# How a helical minibinder fits against DCAF7

The starting design is a 76-residue minibinder with three helices. The first and third lie against the target, DDB1 and CUL4 associated factor 7 (DCAF7). All structures and binding effects described here are predicted by computation, not measured in a laboratory.

Target sequence: TMSLHGKRKEIYKYEAPWTVYAMNWSVRPDKRFRLALGSFVEEYNNKVVILDVRVPCTPVARLNNHRACVNGIAWAPHSSCHICTAADDHQALIWDIQQMPRAIEDPILAYTAEGEINNVQWASTQPDWIAICYNNCLEILRV

Starting design: SEEAAYKAAMHRKLIIKLNQLKAQYAETLTDAQRAEINKYLALLQGNSADEFSKEELEEINRATLQIQMEQQIKAQ

The predicted pose of the binder on its target:
Amino acid sequence: TMSLHGKRKEIYKYEAPWTVYAMNWSVRPDKRFRLALGSFVEEYNNKVVILDVRVPCTPVARLNNHRACVNGIAWAPHSSCHICTAADDHQALIWDIQQMPRAIEDPILAYTAEGEINNVQWASTQPDWIAICYNNCLEILRV
Amino acid sequence: SEEAAYKAAMHRKLIIKLNQLKAQYAETLTDAQRAEINKYLALLQGNSADEFSKEELEEINRATLQIQMEQQIKAQ
């Protein structure tokens, strides 16, 4: 594999205080620097942090409320301030992050599935809909 | 034990994540990335969780996240 300008990698590092399992990069043209990381902690309190990758030392937001490992993160395609998080606690949570860096205490929507949600997608062509998977089930949720 | 529970959970999660990446990026994974995913799947599925150190499972996790990040940047 060839990189521009040579053979050395540029490395930027953020160290979360927990194991990162879920990750998703915001691809909106107006918000290209946001990266969300979800925790894998066997304890009760799991969370998502949002980083601005231009200044990655400190998260710009923390999204608490998940009671188990966060498995999926999906950024809203239609809005610069909405994100969905999904976890083993059976919940898919939608968050309004407009108030960042002010604390975001609660999701604006919660859906409880009948199993551990292991994948979530929010397609740019279908902004009113989120797809989640758990067990052998696919559910498509209007948001 | 807590470490044994951690390793069992991470082992299971990594198999899930690697299969998801393989399916999601089937058309855009490079040969090197596909080979790496298949290598880790073979190791994880061929050995029980307790046959790995915690550090080995975390290394596989970091490699898995790296592949995911590369695919997401490519999609931009």

On helix 1, binder Y6, A9, M10 and K13 gather around target F40, while K13 and K17 rest against target Y21. Binder R12 and K13 form salt bridges with target E116 and D88, respectively. Helix 3 runs along target V20, M23, N24 and W25, combining nonpolar contacts with hydrogen bonds. Below, residues belong to the binder unless marked as the target's.

## The far end of helix 3

Q: What does E2K/A42S/Q72M do to the starting design?

A: The variant ranks about the same and is not kept. Q72 hydrogen-bonds to target N24 and the backbone of target W25. Methionine gives up those bonds but adds contact with target M23, while M69 settles against target W25, so nonpolar contact may offset the polar loss. Positions 2 and 42 have no lasting contact with the target.

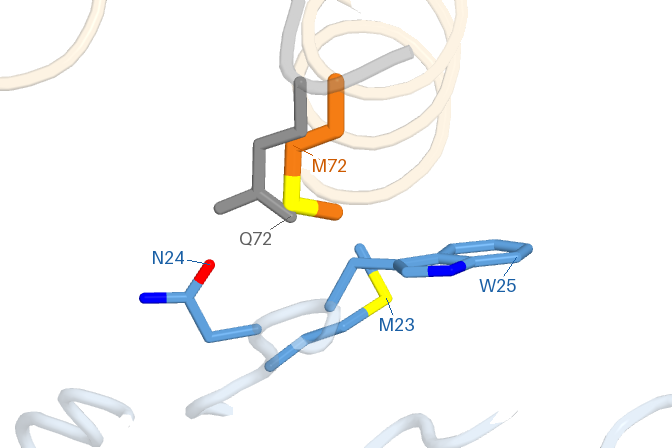
Q72M beside target M23, N24 and W25, with the old side chain in gray, the new one in orange and target residues in blue. Only one of the repeated predictions is pictured each time, with dashes for its possible hydrogen bonds; a bond that most other predictions lack is treated as absent in the text.

## Helix 1 and the target's aromatic and acidic residues

Q: How does A9K/K13M/Q72M compare with the starting design?

A: It is expected to be a stronger binder and becomes the best design so far. Where A9 touches only target F40, K9 also forms salt bridges with target D88 and E116 and a hydrogen bond with target N118. M13 gives up lysine's polar links to target D88 and N71 but lies against target Y21, F40, N71 and N118. M72 again trades hydrogen bonds for nonpolar contact.

Meanwhile, R12 loses its bridge to target E116, and Q20 its bond to the backbone of target N118. Position 9 may be a good place from which to reach the acidic residues, although no single substitution can take the credit.

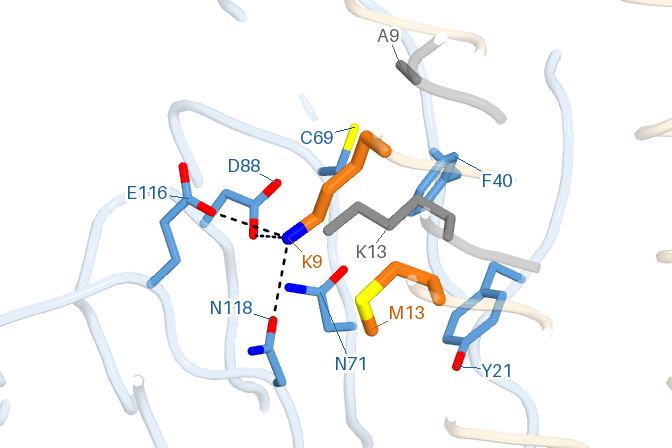
A9K and K13M among target Y21, F40, N71, D88, E116 and N118.

Q: What follows from K17I?

A: The variant ranks far lower and is dropped. K17 lies along target Y21 and donates a hydrogen bond to its backbone. Isoleucine is shorter and its side chain cannot make that bond, which may be why no reliable binding arrangement emerges.

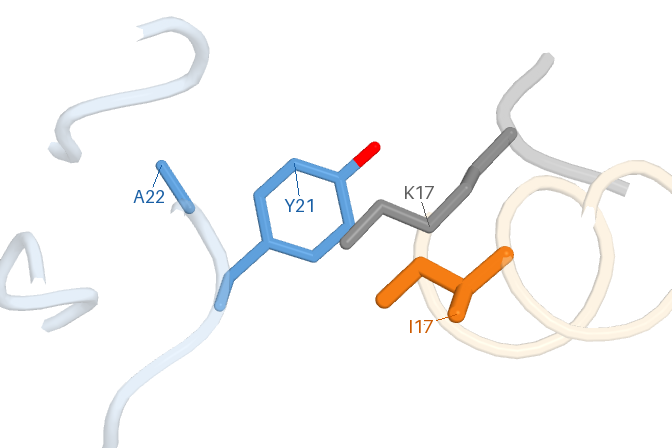
K17I beside target Y21 and A22.

Q: How does K9G fare?

A: It is computed to be strongly unfavorable, so K9 stays. Glycine has no side chain to cover target F40 or reach target D88, E116 and N118, and it tends to loosen helices. Either effect could explain why the binder cannot be placed with confidence.

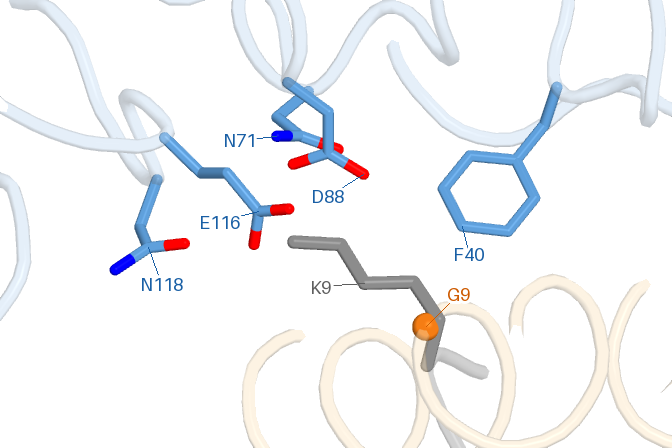
K9G near target F40, D88, E116 and N118.

Q: What is the effect of K9R/Q68N/Q76M?

A: The variant is expected to be a much weaker binder and is set aside. R9 keeps the salt bridges and adds another to target E42, and R12 regains target E116. However, hydrogen bonds disappear between position 9 and target N118, between position 68 and the backbone of target M23, and between K17 and the backbone of target Y21. M76 touches target W25 as glutamine does. The added charge pairs seem not to repay the lost bonds, though the substitutions cannot be judged separately.

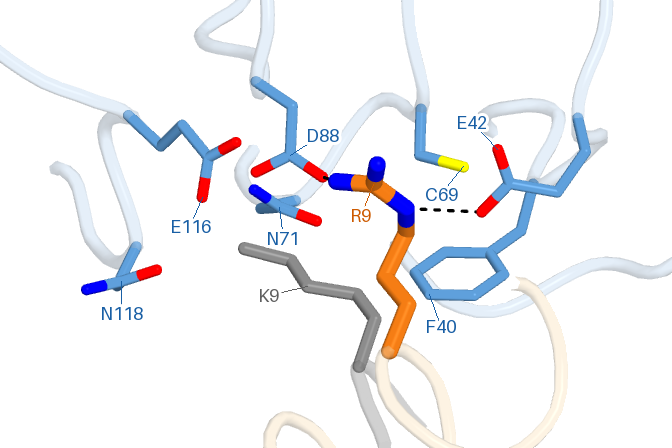
K9R among target F40, E42, D88, E116 and N118.

Q: Where does Y6R/K9E/L14M rank?

A: It ranks far lower and is discarded. With no dependable model of this complex, the old contacts are the only guide. Y6 hydrogen-bonds to target T19 and leans on target F40 and E42, whereas L14 only grazes target Y21. Glutamate at position 9 would face target D88 and E116, making repulsion plausible, but losing the tyrosine ring may also matter.

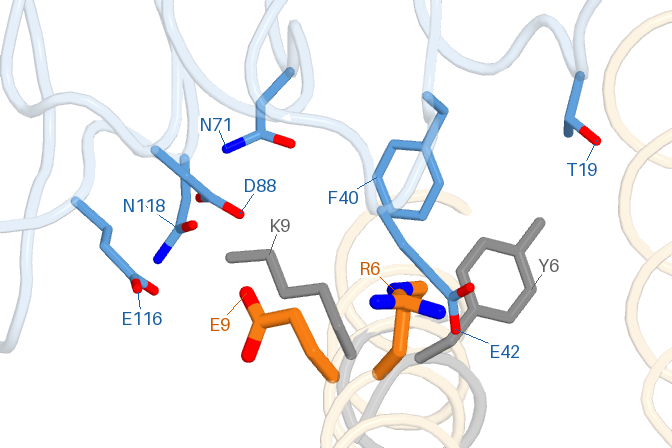
K9E and Y6R, overlaid on the earlier design's pose, near target T19, F40, E42, D88 and E116.

Q: What happens with E2K/M13K/K39R?

A: The change is computed to be roughly neutral and is not carried forward. K13 bridges to target D88 and E116 and bonds to target N118, while K9 loses its links to the latter two. R12 and Q20 recover their original contacts. The lysines appear to share partners, with little net benefit. K2 removes a negative charge near target E42, and position 39 stays off the interface.

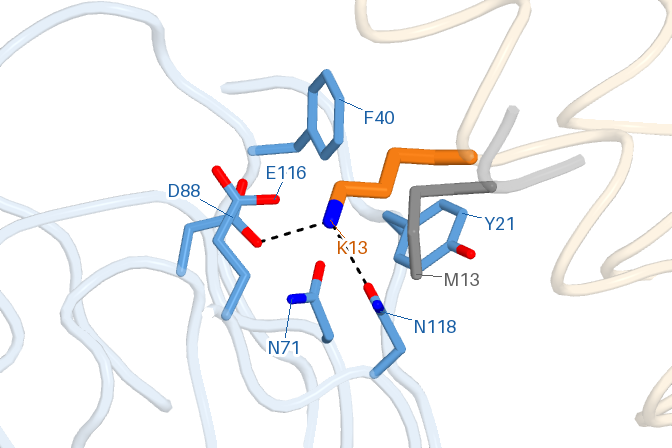
M13K among target Y21, F40, D88, E116 and N118.

Q: What does K17L do?

A: It is computed to be highly unfavorable, and K17 remains. No trustworthy placement is found. Leucine suits helices better than isoleucine, so their shared result points to the loss of lysine's reach and its bond to the backbone of target Y21.

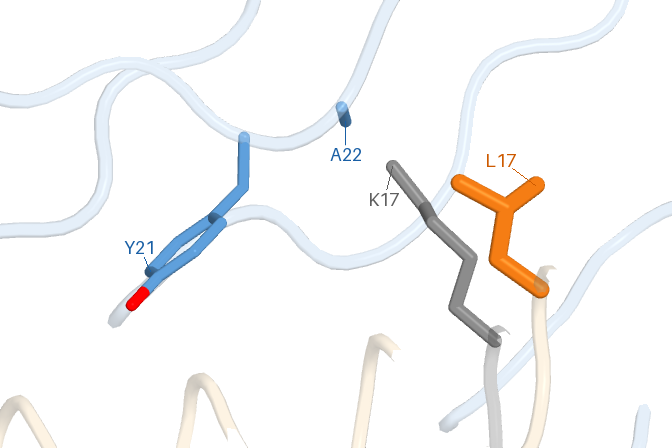
K17L beside target Y21 and A22.

Q: How does M13L compare with the best design so far?

A: It ranks far lower, so methionine stays. Leucine keeps the backbone hydrogen bond to target Y21 and touches the same target residues: Y21, F40, N71 and N118. The contacts do not explain the drop, though a branched side chain may fit less comfortably than a flexible, unbranched one.

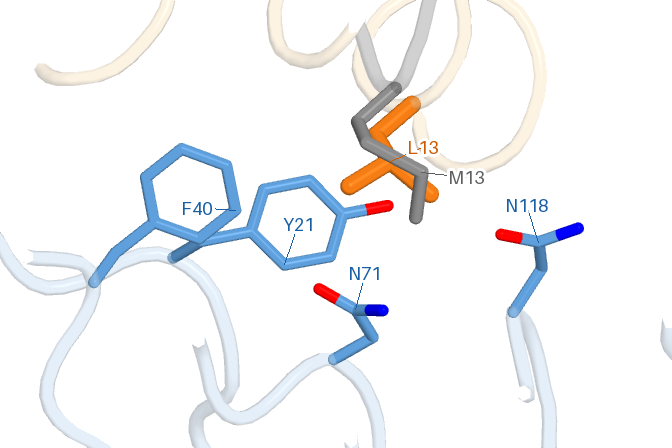
M13L among target Y21, F40, N71 and N118.

## Across the helical bundle

Q: What comes of E3R/K17W/L65Y?

A: This variant is expected to be a far weaker binder and is not kept. Its position on the target is uncertain. E3 only brushes target E42, but K17 bonds to the backbone of target Y21, and L65 nestles against target V20 and M23. Losing K17 could suffice, and a bulky tyrosine at position 65 may add crowding.

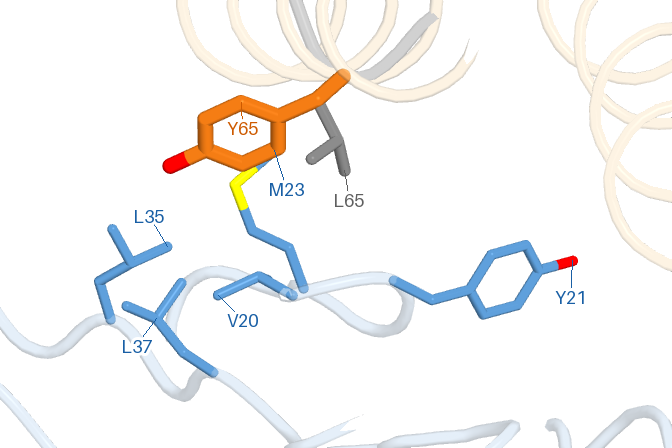
L65Y, overlaid on the earlier design's pose, near target V20, M23, L35 and L37.

Q: How does R12M fare?

A: It is computed to be favorable and gives the new best design so far. R12 has no salt bridge in this setting, and both it and methionine merely skim target N118. Elsewhere, K54 gains a bridge to target E42. Removing an unpaired positive charge near K9 may help, but the local contacts offer little explanation.

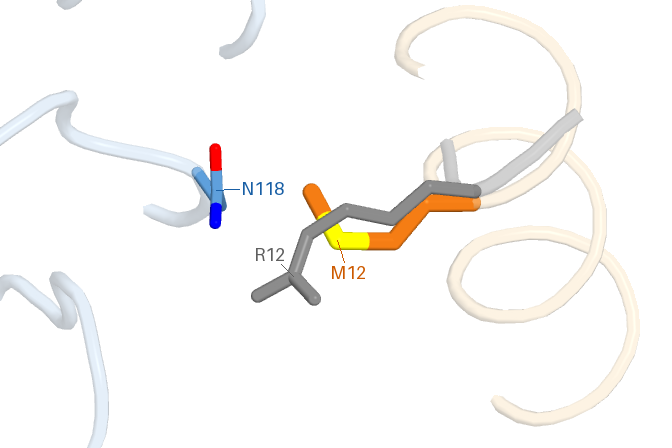
R12M beside target N118.

Q: What is the effect of L65F?

A: The variant ranks much lower, and leucine is retained. Phenylalanine still meets target V20 and M23 and extends to target L37, while Y6 gains contacts with target F40 and V41. Yet K9 leaves target F40, and hydrogen bonds are lost from E58 to target T19 and from Q68 to the backbone of target M23. The larger ring probably shifts how the helices sit.

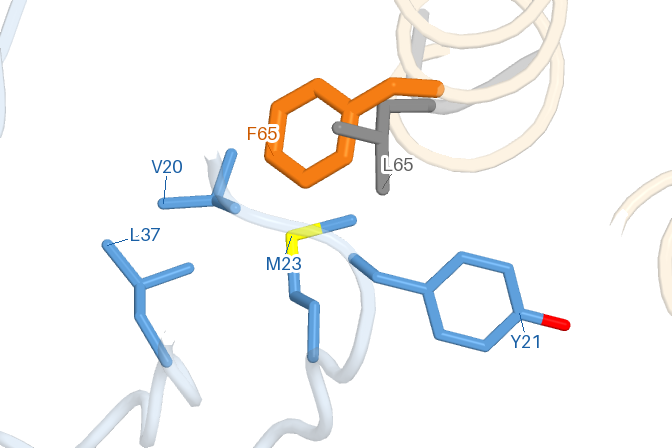
L65F among target V20, Y21, M23 and L37.

Q: What does M12D/Q20K/Q68M do?

A: It is computed to be strongly unfavorable and is dropped. No convincing complex is predicted. M12 and Q20 touch the target only lightly, whereas Q68 bonds to the backbone of target M23, which a methionine side chain cannot do in the same way. D12 would also put negative charge near target E116. Either could contribute, as could K20.

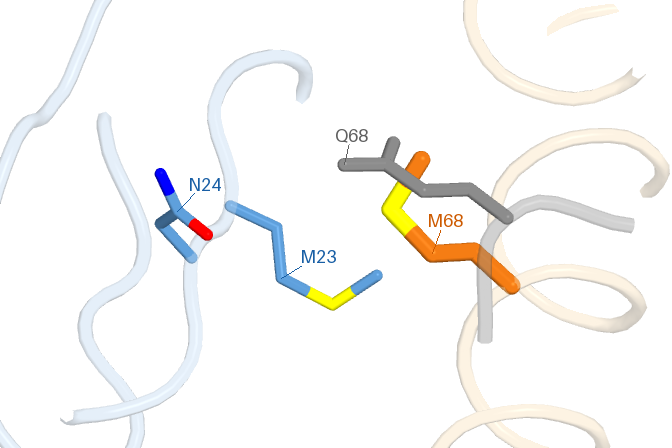
Q68M beside target M23 and N24.

Q: What follows from L65A?

A: The variant is expected to be a much weaker binder, so L65 stays. Alanine is probably too short to fill the space against target V20 and M23, and the binder finds no clear seat. Together with L65F, this suggests a site suited to a medium-sized nonpolar side chain.

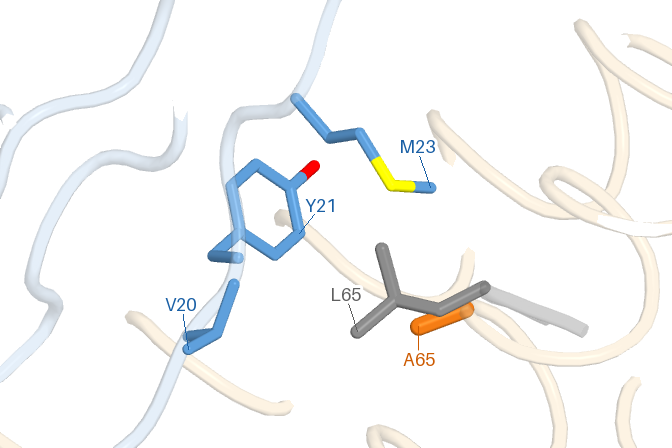
L65A near target V20, Y21 and M23.

Q: Where does M13Y/M72V/K74R rank?

A: It ranks far lower and is set aside. The complex cannot be modelled reliably. Tyrosine may crowd the space M13 occupies by target Y21 and F40, and valine may fall short of the surface M72 covers on target M23, N24 and W25. K74 has no steady partner to lose.

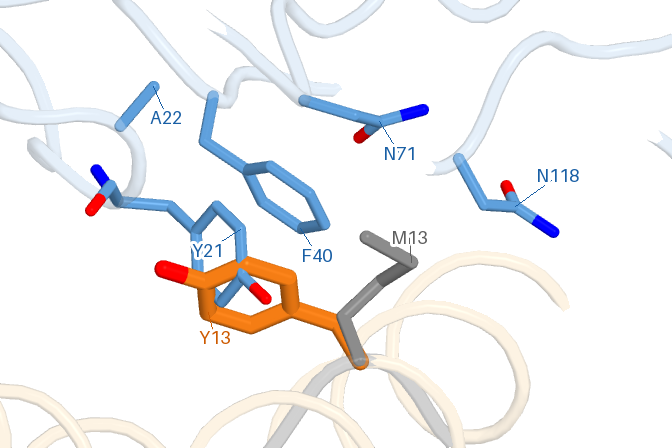
M13Y, overlaid on the earlier design's pose, among target Y21, F40, N71 and N118.

Q: What happens with E2K/M13K/M72Q?

A: The combination is computed to be very unfavorable and is not kept. K13 bridges to target D88 and bonds to target N71 and N118, while K9 loses target E116 and N118. Q72 recovers its hydrogen bonds but leaves target M23, and position 2 loses its faint touch on target E42.

In the earlier, neutral variant containing M13K, both R12 and K13 pair with target E116. Here position 12 is methionine and K13 makes no such bridge. That may explain the difference, although M72Q could share the responsibility.

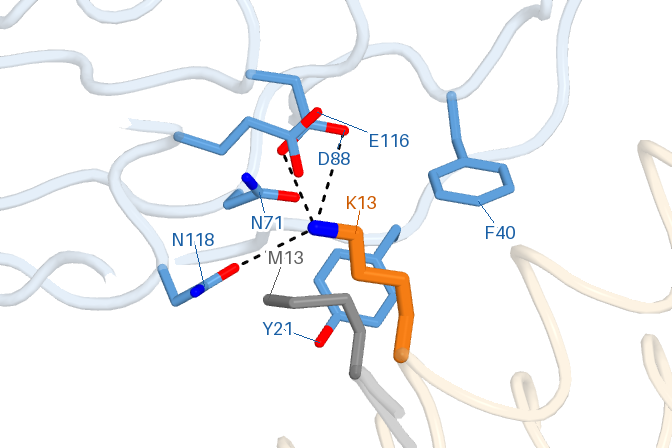
M13K near target Y21, N71, D88, E116 and N118.

Q: How does N38D fare?

A: It ranks about level with the best design so far, which stays unchanged. Neither side chain at this helix 2 position makes lasting contact with the target, consistent with the lack of effect.

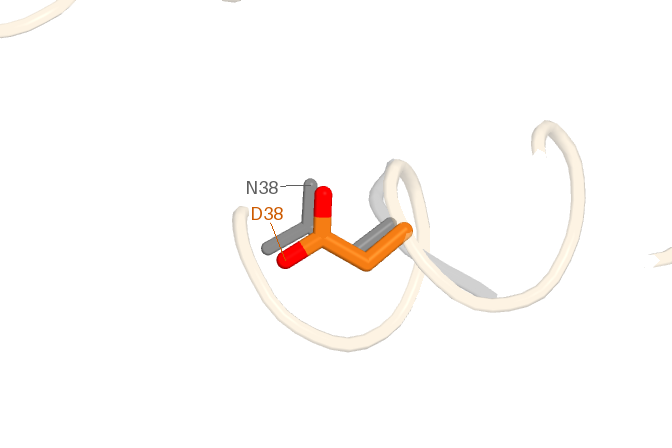
N38D, with no target residue close enough to be drawn.

Q: What is the effect of E2K/G46S/E58L?

A: The variant is expected to be a stronger binder and is kept. L58 replaces a hydrogen bond to target T19 with packing, which threonine's methyl group can support. Y6 gains a bond to the backbone of target F40 and contact with target V41, and Q76 meets target R32. Position 2 still only grazes target E42, and position 46 stays off the interface. E58L is the most direct change at the interface, but its contribution is not isolated.

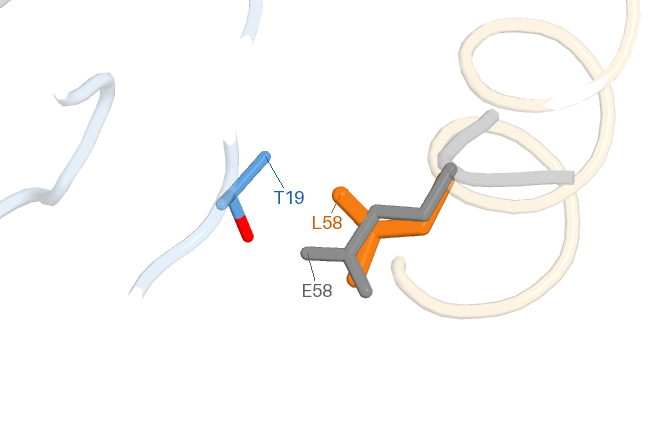
E58L beside target T19.

## The whole interface

The best design overall carries E2K/A9K/R12M/K13M/G46S/E58L/Q72M. It ranks far higher than the starting design, and its interface is predicted with confidence.

Final design: SKEAAYKAKMHMMLIIKLNQLKAQYAETLTDAQRAEINKYLALLQSNSADEFSKEELLEINRATLQIQMEQMIKAQ

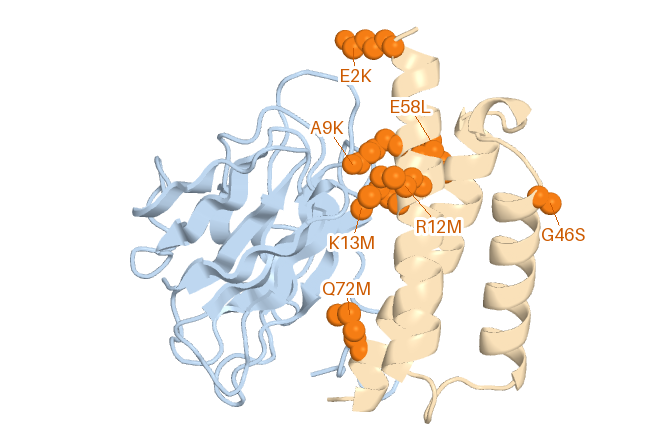
The final complex, with the target in pale blue, the binder in pale orange and side chains that differ from the start as orange spheres.

On helix 1, the predictions favor Y6 and M10 against target F40, lysine at position 9 reaching target D88, E116 and N118, and lysine at position 17 bonding to the backbone of target Y21. Position 13 suits a long, unbranched side chain, preferably methionine, since lysine is tolerated in only one of its two returns. With K9 and M13 present, methionine is preferred to arginine at position 12.

On helix 3, they favor leucine at position 65 against target V20 and M23, flanked by the amides N61 and Q68, which bond to the target backbone. The best design also places L58 on target T19, K54 beside target E42, and nonpolar M69, M72 and I73 around target W25, though these are not tested singly.

The predictions argue against glycine at position 9, leucine at 13, nonpolar replacements at 17, and either alanine or an aromatic ring at 65. Less directly, the combined variants caution against acidic residues facing target D88 and E116, and against giving up the hydrogen bond from Q68.